A leucine at the very tip of the chain stands out in this target, an ANTAR domain-containing protein from Aurantimonas. It ends a flexible-looking tail that lies along an 80-residue minibinder. All structures and binding effects described here are computed, not measured.

Target sequence: MDQIQTQALEAVARASAAGSLLIVRQTAARIATANGISSEEHIDELARIIIGEGGRLGVAMEPGLREAIERLKSEGGGSSVAL

Starting binder: SDDELLERNIRAALLSGKSGFLHAPPDSPYFILVEYDPEENTIFPYRLNKKDLDTIEPASEEDSERIVRIFKKVKKELEQ

The predicted pose of the binder on its target:
């Protein structure tokens, strides 16, 4: 709980300081596994905490949400914008 | 500002060679997710409900236009 949240915030801070890409789902899963948590719901909650802090600090993030995106595209809800 | 944060997120993603990134605007119920297809030079801007990451929908027209403007700016800067 507090320990896991602290670990998440520290991971984001390290990525921020290094200017590196934060791989959100891998980071959440690593922290969860290190603390004996395998629940997908808890991993999703941890991912949300990581995304929130990363956004606050302006850290580049790879979301790992490909399945949700593919679901949206298959339902005809996706859109694209040419640069 | 949010524009400055978005610019940092876009720059970091492009420098990392990744085709997607998230942006977490403050005081918004949504995260912004952008997928980039470099072969088609096309982006796919989405928004994600912060309370339910399975709820993904297209980003608003306003957000999409802002993302395009800043994305173009950053790409031009990096090509110099």
């Amino acid at each position: 709980m507090d320990q896991i949240q602290t670990q998440a915030l520290e991971a984001v801070a390290r990525a921020s300081a290094a200017g590196s890409l934060l791989i959100v789902r891998q980071t959440a899963a690593r922290i969860a596994t290190a603390n004996g948590i395998s629940s997908e719901e808890h991993i999703d909650e941890l991912a949300r905490i990581i995304i929130g802090e990363g956004g606050r600090l302006g850290v580049a993030m790879e979301p790992g949400l490909r399945e949700a995106i593919e679901r949206l595209k298959s339902e005809g809800g996706g859109s694209s914008v040419a640069l | 500002s949010d524009d400055e944060l978005l610019e940092r997120n876009i720059r970091a993603a492009l420098l990392s060679g990744k085709s997607g990134f998230l942006h977490a605007p403050p005081d918004s119920p949504y995260f912004i997710l952008v997928e980039y297809d470099p072969e088609e030079n096309t982006i796919f801007p989405y928004r994600l409900n912060k309370k339910d990451l399975d709820t993904i929908e297209p980003a608003s027209e306003e957000d999409s236009e802002r993302i395009v403007r800043i994305f173009k700016k950053v790409k031009k800067e990096l090509e110099q």

That leucine is the target's L83. The rest of the site combines helical residues, such as I51 and I69, with loops around L21 and M61. Each variant carries replacements in the binder and is compared with the baseline, the best design up to that point.

## Variant 1: T42Q

Binder T42, in strand 3, rests against S80 in the target's tail. Which way does the predicted affinity move with T42Q?

Result: Nowhere; it stays about level, and the baseline stands. Glutamine keeps the contact and adds a hydrogen bond to target S80. That bond may be worth little more than the bonds to water it displaces.

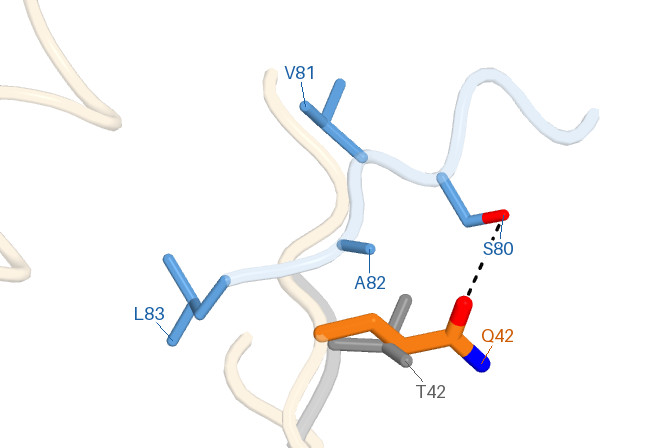
T42Q near target S80 to L83, with the old binder laid onto the new pose, the old side chain in gray, the new in orange and target residues in blue. Here and below, any dashes link polar atoms that lie close in one sampled model; the text counts only contacts that most of the models share.

## Variant 2: A13F

Binder A13, in helix 1, only grazes target A60. Is the A13F variant predicted to bind more tightly than the baseline?

Result: Yes, far more tightly, and it becomes the baseline. The ring merely brushes target L21, so its own contact does not explain the gain. Binder N9 gains a hydrogen bond to the backbone of target G58, and binder A12 and K18 reach target S20 and I23, while L22 and L33 lose some packing. The larger side chain may reseat the helix against the target's loops.

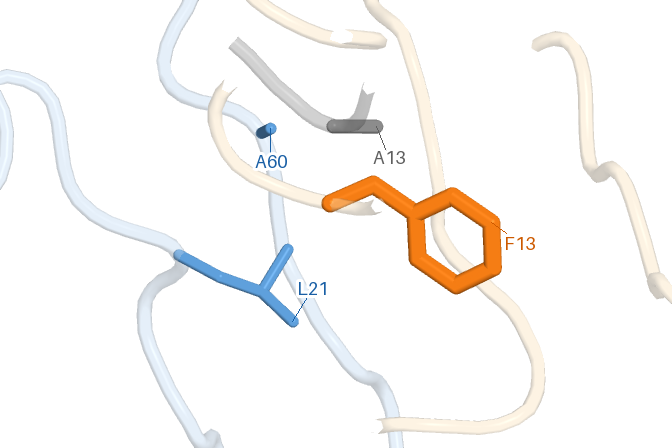
A13F with target L21 and A60.

## Variant 3: K18Y and G20P

Binder K18, in a loop, lies against target L21, I23 and E62. Binder G20, in strand 1, skims target M61 and E62. How would you rate K18Y with G20P for predicted binding?

Result: Very harmful, most likely, and neither is kept. The variant finds no reliable placement on the target. Proline restricts the backbone and lacks an amide hydrogen, so it may distort the strand, but the tyrosine could also be responsible.

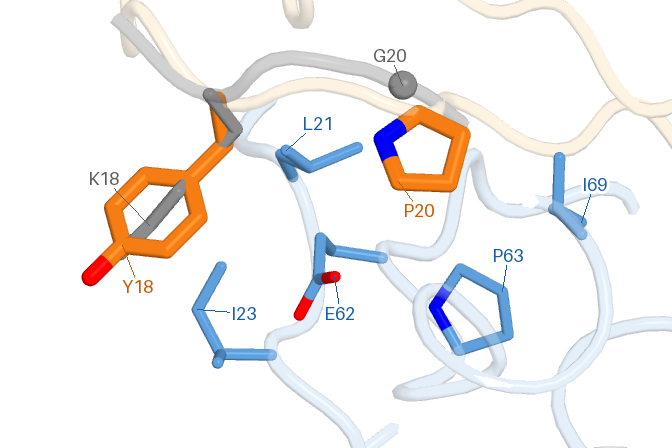
K18Y and G20P with target L21, I23, E62, P63 and I69, the variant laid onto the earlier design's pose.

## Variant 4: L5Y and E35D

Binder L5, in helix 1, touches target G58, and binder E35, in strand 2, touches target I69. Where does the predicted affinity go with L5Y and E35D?

Result: Downward, so the baseline stays. D35 forms salt bridges with target R66 and K73 but sits near the like-charged E70, and Y5 has no lasting hold on the target. The repulsion or the lost leucine contact may outweigh the bridges.

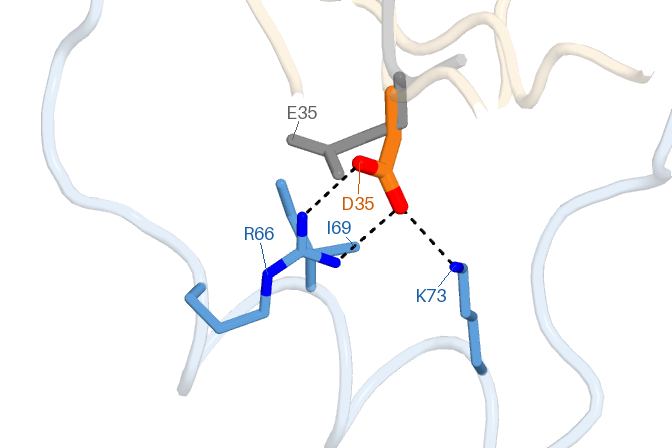
E35D with target R66, I69 and K73.

## Variant 5: N9V

Binder N9, in helix 1, hydrogen-bonds to the backbone of target G58 and touches A60. Should the N9V variant bind more tightly than the baseline?

Result: No, it is predicted to bind less tightly and is dropped. Valine lies against target G58, V59 and A60 but cannot make the hydrogen bond, and binder K18 and A24 lose contacts too. This stretch of target backbone seems to prefer a polar partner.

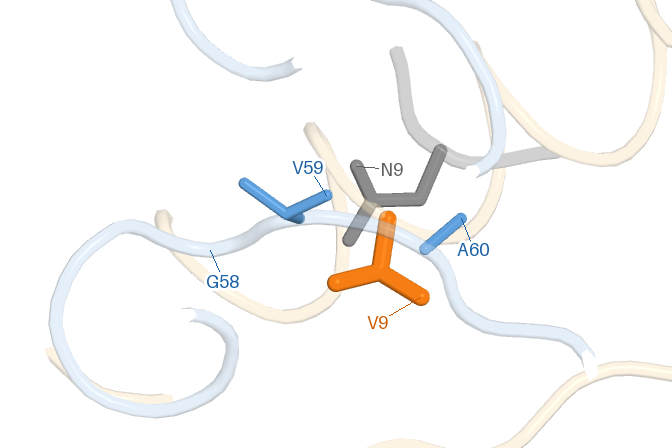
N9V with target G58, V59 and A60.

## Variant 6: A12H and L33F

Binder A12, in helix 1, sits against target S20, and binder L33, in strand 2, against target I69. How do A12H and L33F rate for predicted binding?

Result: Very harmful, most likely, and both are discarded. F33 spreads over target E62, P63 and I69, but H12 only skims G58, and binder L5 and N9 lose their hold on the G58 loop. Histidine may push helix 1 away, although neither replacement is tested alone.

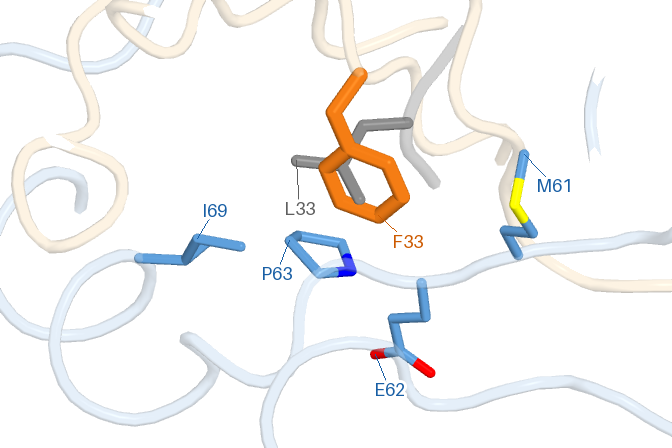
L33F with target M61, E62, P63 and I69.

## Variant 7: L33I

Binder L33 rests on target I69. In which direction does the predicted affinity move with its isomer, in L33I?

Result: Downward, and leucine stays. Isoleucine makes only glancing contact with target L65 and I69, while binder F31 loses target M61 and binder L53 loses target I51. Branching close to the backbone probably fits this hydrophobic patch less well.

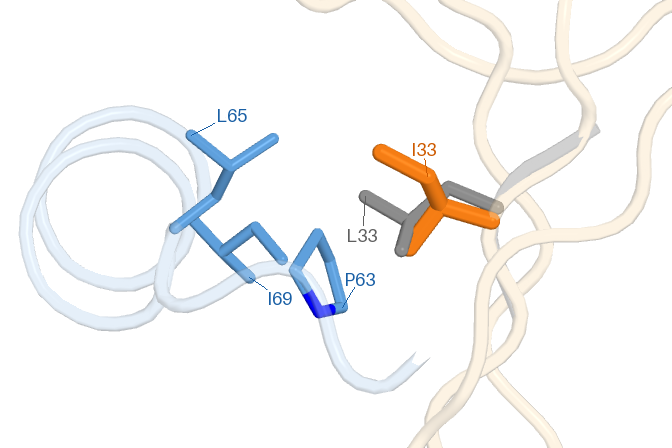
L33I with target P63, L65 and I69.

## Variant 8: L33Y and K72Y

Binder L33 meets target I69, and binder K72, in helix 2, lies along target L83. Is the variant with L33Y and K72Y expected to bind more tightly than the baseline?

Result: No, about as tightly in the prediction, and the baseline is unchanged. Y33 covers target P63 and I69, while Y72 makes no consistent contact. A gain and a loss may cancel. A ring can evidently fit at 33, which casts more suspicion on A12H in variant 6.

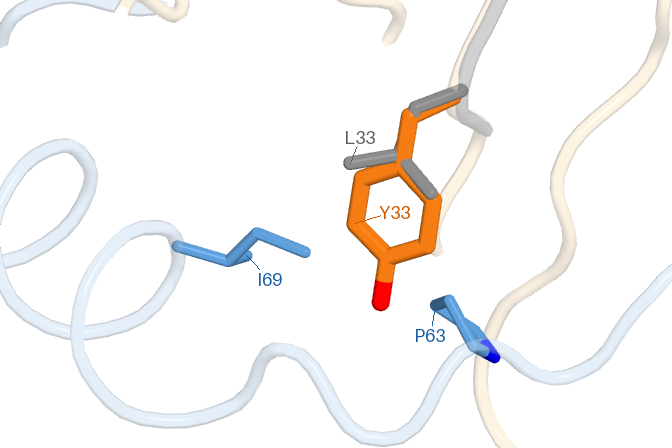
L33Y with target P63 and I69.

## Variant 9: P45V

Binder P45, in strand 3, touches V81 in the target's tail. What rating does P45V earn for predicted binding?

Result: Neutral, most likely, and it is not adopted. Valine frees a backbone amide, and a backbone hydrogen bond forms with target S79, but the V81 contact goes. The trade appears even.

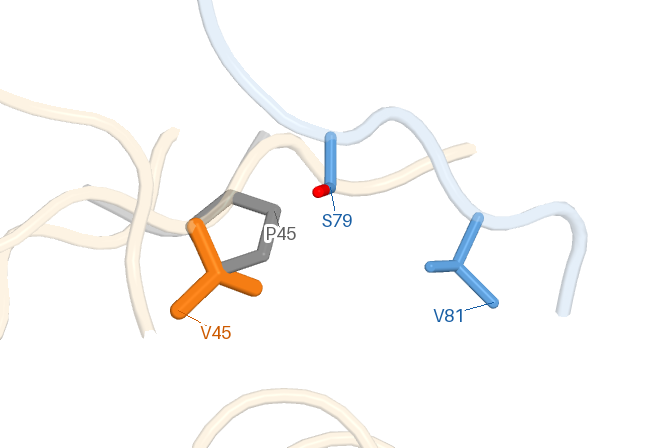
P45V with target S79 and V81.

## Variant 10: K18M and K72R

Binder K18 contacts target L21, I23 and E62, and binder K72 contacts target L83. Which way do K18M and K72R shift the predicted affinity?

Result: Neither way to speak of, so the baseline holds. M18 keeps target L21 and E62 but loses I23. R72 stays on target L83 and hydrogen-bonds to the backbone of A82 and L83, while binder V68 slips off L83. The effects may be small or may offset each other.

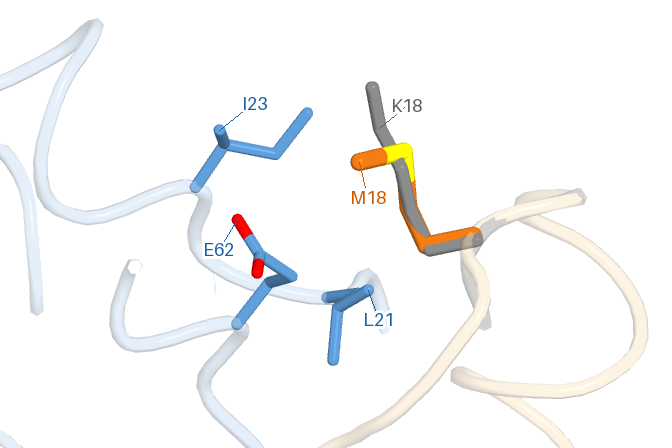
K18M with target L21, I23 and E62.

## Variant 11: N9W and S16L

In helix 1, binder N9 bonds to the backbone of target G58 and touches A60, and binder S16 touches target L21. Is the variant with N9W and S16L predicted to bind more tightly than the baseline?

Result: No, far less tightly, and it is set aside. No dependable bound arrangement emerges. Tryptophan cannot reproduce asparagine's compact hydrogen bond, and either enlarged side chain could crowd the target's loops.

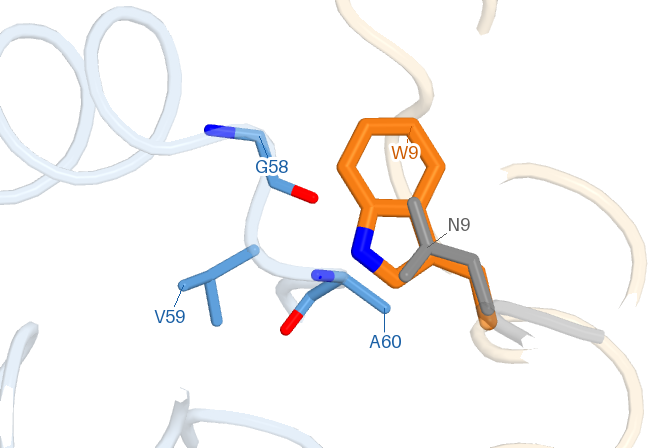
N9W with target G58, V59 and A60, the variant laid onto the earlier design's pose.

## Variant 12: F31L and F44I

Binder F31, in strand 2, covers target I51, G55 and M61. Binder F44, in strand 3, meets target K73 and S80. How would you rate F31L with F44I for predicted binding?

Result: Very harmful, most likely, and both rings stay. L31 reaches only target I51, and I44 leaves K73 to lie along G78, S79 and S80. Binder N9's hydrogen bond also moves from target G58 to A60. The smaller side chains probably cover these surfaces poorly, though the blame cannot be divided.

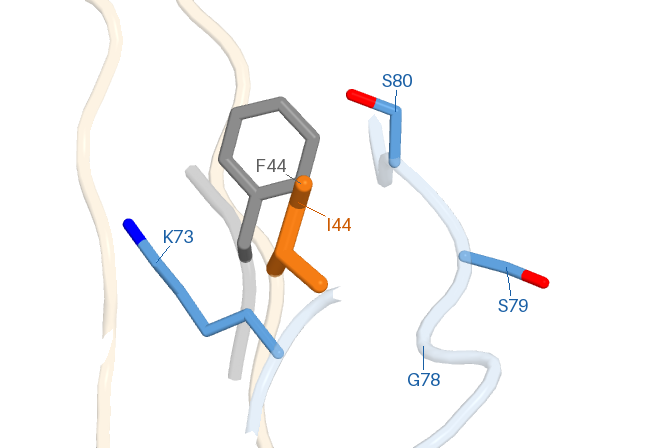
F44I with target K73, G78, S79 and S80.

## Variant 13: G20H and F31W

Binder G20 just brushes target M61 and E62, and binder F31 spans target I51, G55 and M61. Where do G20H and F31W take the predicted affinity?

Result: It stays about put, and neither is carried forward. H20 lies against target E62, P63 and I69 and hydrogen-bonds to E62 and the backbone of L65. W31 loses target M61, and the salt bridge from binder D54 to target R48 goes. Position 20 has room for a side chain, but the losses may cancel any benefit.

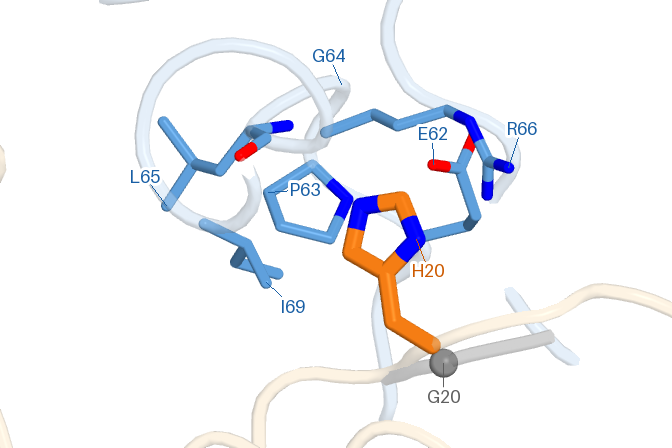
G20H with target E62 to R66 and I69.

## Variant 14: K18E and G20I

Binder K18 touches target L21, I23 and E62, while binder G20 has little contact. Is the variant with K18E and G20I expected to bind more tightly than the baseline?

Result: Yes, more tightly by prediction, and it is the new baseline. E18 keeps the lysine's partners despite sharing the charge of target E62. I20 settles against target E62 and I69, and binder E35 gains a salt bridge to target K73. Filling the space beside I69 with a nonpolar group is a plausible cause, but the replacements are not separated.

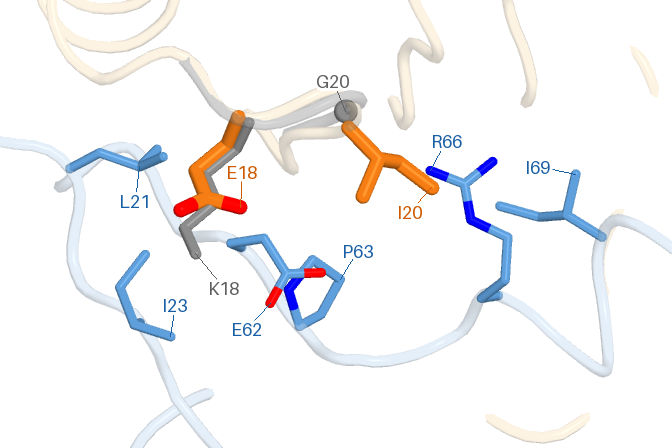
K18E and G20I with target L21, I23, E62, P63, R66 and I69.

## Variant 15: S19D and K72R

Binder S19, in a loop, hydrogen-bonds to target R66, and binder K72 rests on target L83. How do S19D and K72R rate for predicted binding?

Result: Beneficial, most likely, and both join the baseline. D19 forms a salt bridge with target R66, and R72 again bonds to the backbone of target A82 and L83. K72R brought no net gain alongside K18M, which hints that the new charge pair matters, without proving it.

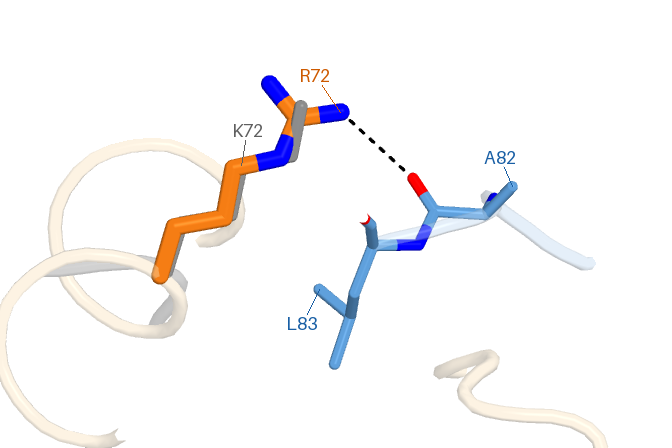
K72R with target A82 and L83.

## Variant 16: I56V and V68W

Binder I56, in strand 4, touches target L72, and binder V68, in helix 2, touches target V81. Which way does the predicted affinity move with I56V and V68W?

Result: Downward, and neither is retained. V56 contacts target A68 instead of L72. W68 reaches target V81 and L83 and bonds to the backbone of A82, but binder R72 loses its own bond there. The ring may compete with the arginine, or the shorter valine may leave a gap.

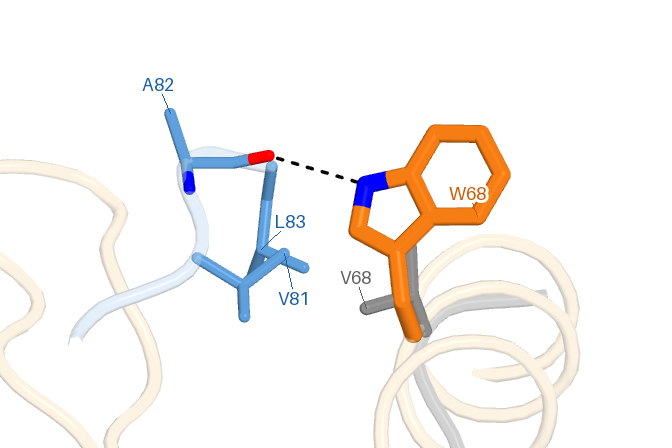
V68W with target V81, A82 and L83.

## What this target wants

The best design overall is variant 15, which carries A13F, K18E, S19D, G20I and K72R. Its modelled interface is confident, and it is predicted to bind far better than the starting binder.

Final binder: SDDELLERNIRAFLLSGEDIFLHAPPDSPYFILVEYDPEENTIFPYRLNKKDLDTIEPASEEDSERIVRIFRKVKKELEQ

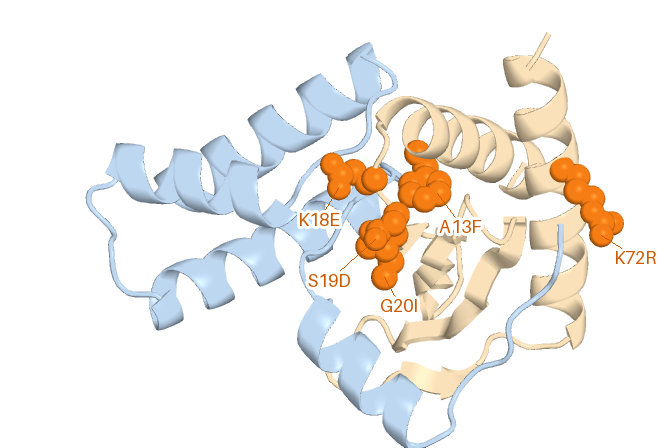
The whole final complex, with the target in pale blue, the binder in pale orange and side chains that differ from the start as orange spheres.

Along the target's loops, the predictions favor phenylalanine at binder position 13 and asparagine at 9, bonded to the backbone of target G58. They favor leaving binder A12 and S16 small, though each is enlarged only in a pair.

At the center, they favor hydrophobic cover: binder L22 and F31 over target M61 and its surroundings, and binder I20 and L33 against target I69. Tyrosine appears tolerated at 33, whereas isoleucine costs predicted affinity. Around this core, binder D19, E35 and D54 offer acidic partners to target R66, K73 and R48.

The target's tail is held by backbone bonds from binder N41 and I43 and by F44 alongside, with binder Y36, F71 and R72 surrounding target L83.

The predictions argue against shrinking the rings at binder 31 and 44 together, and against the pairs containing proline at 20 or tryptophan at 9 or 68. An added hydrogen bond or salt bridge often brings no predicted gain when existing contacts are lost with it.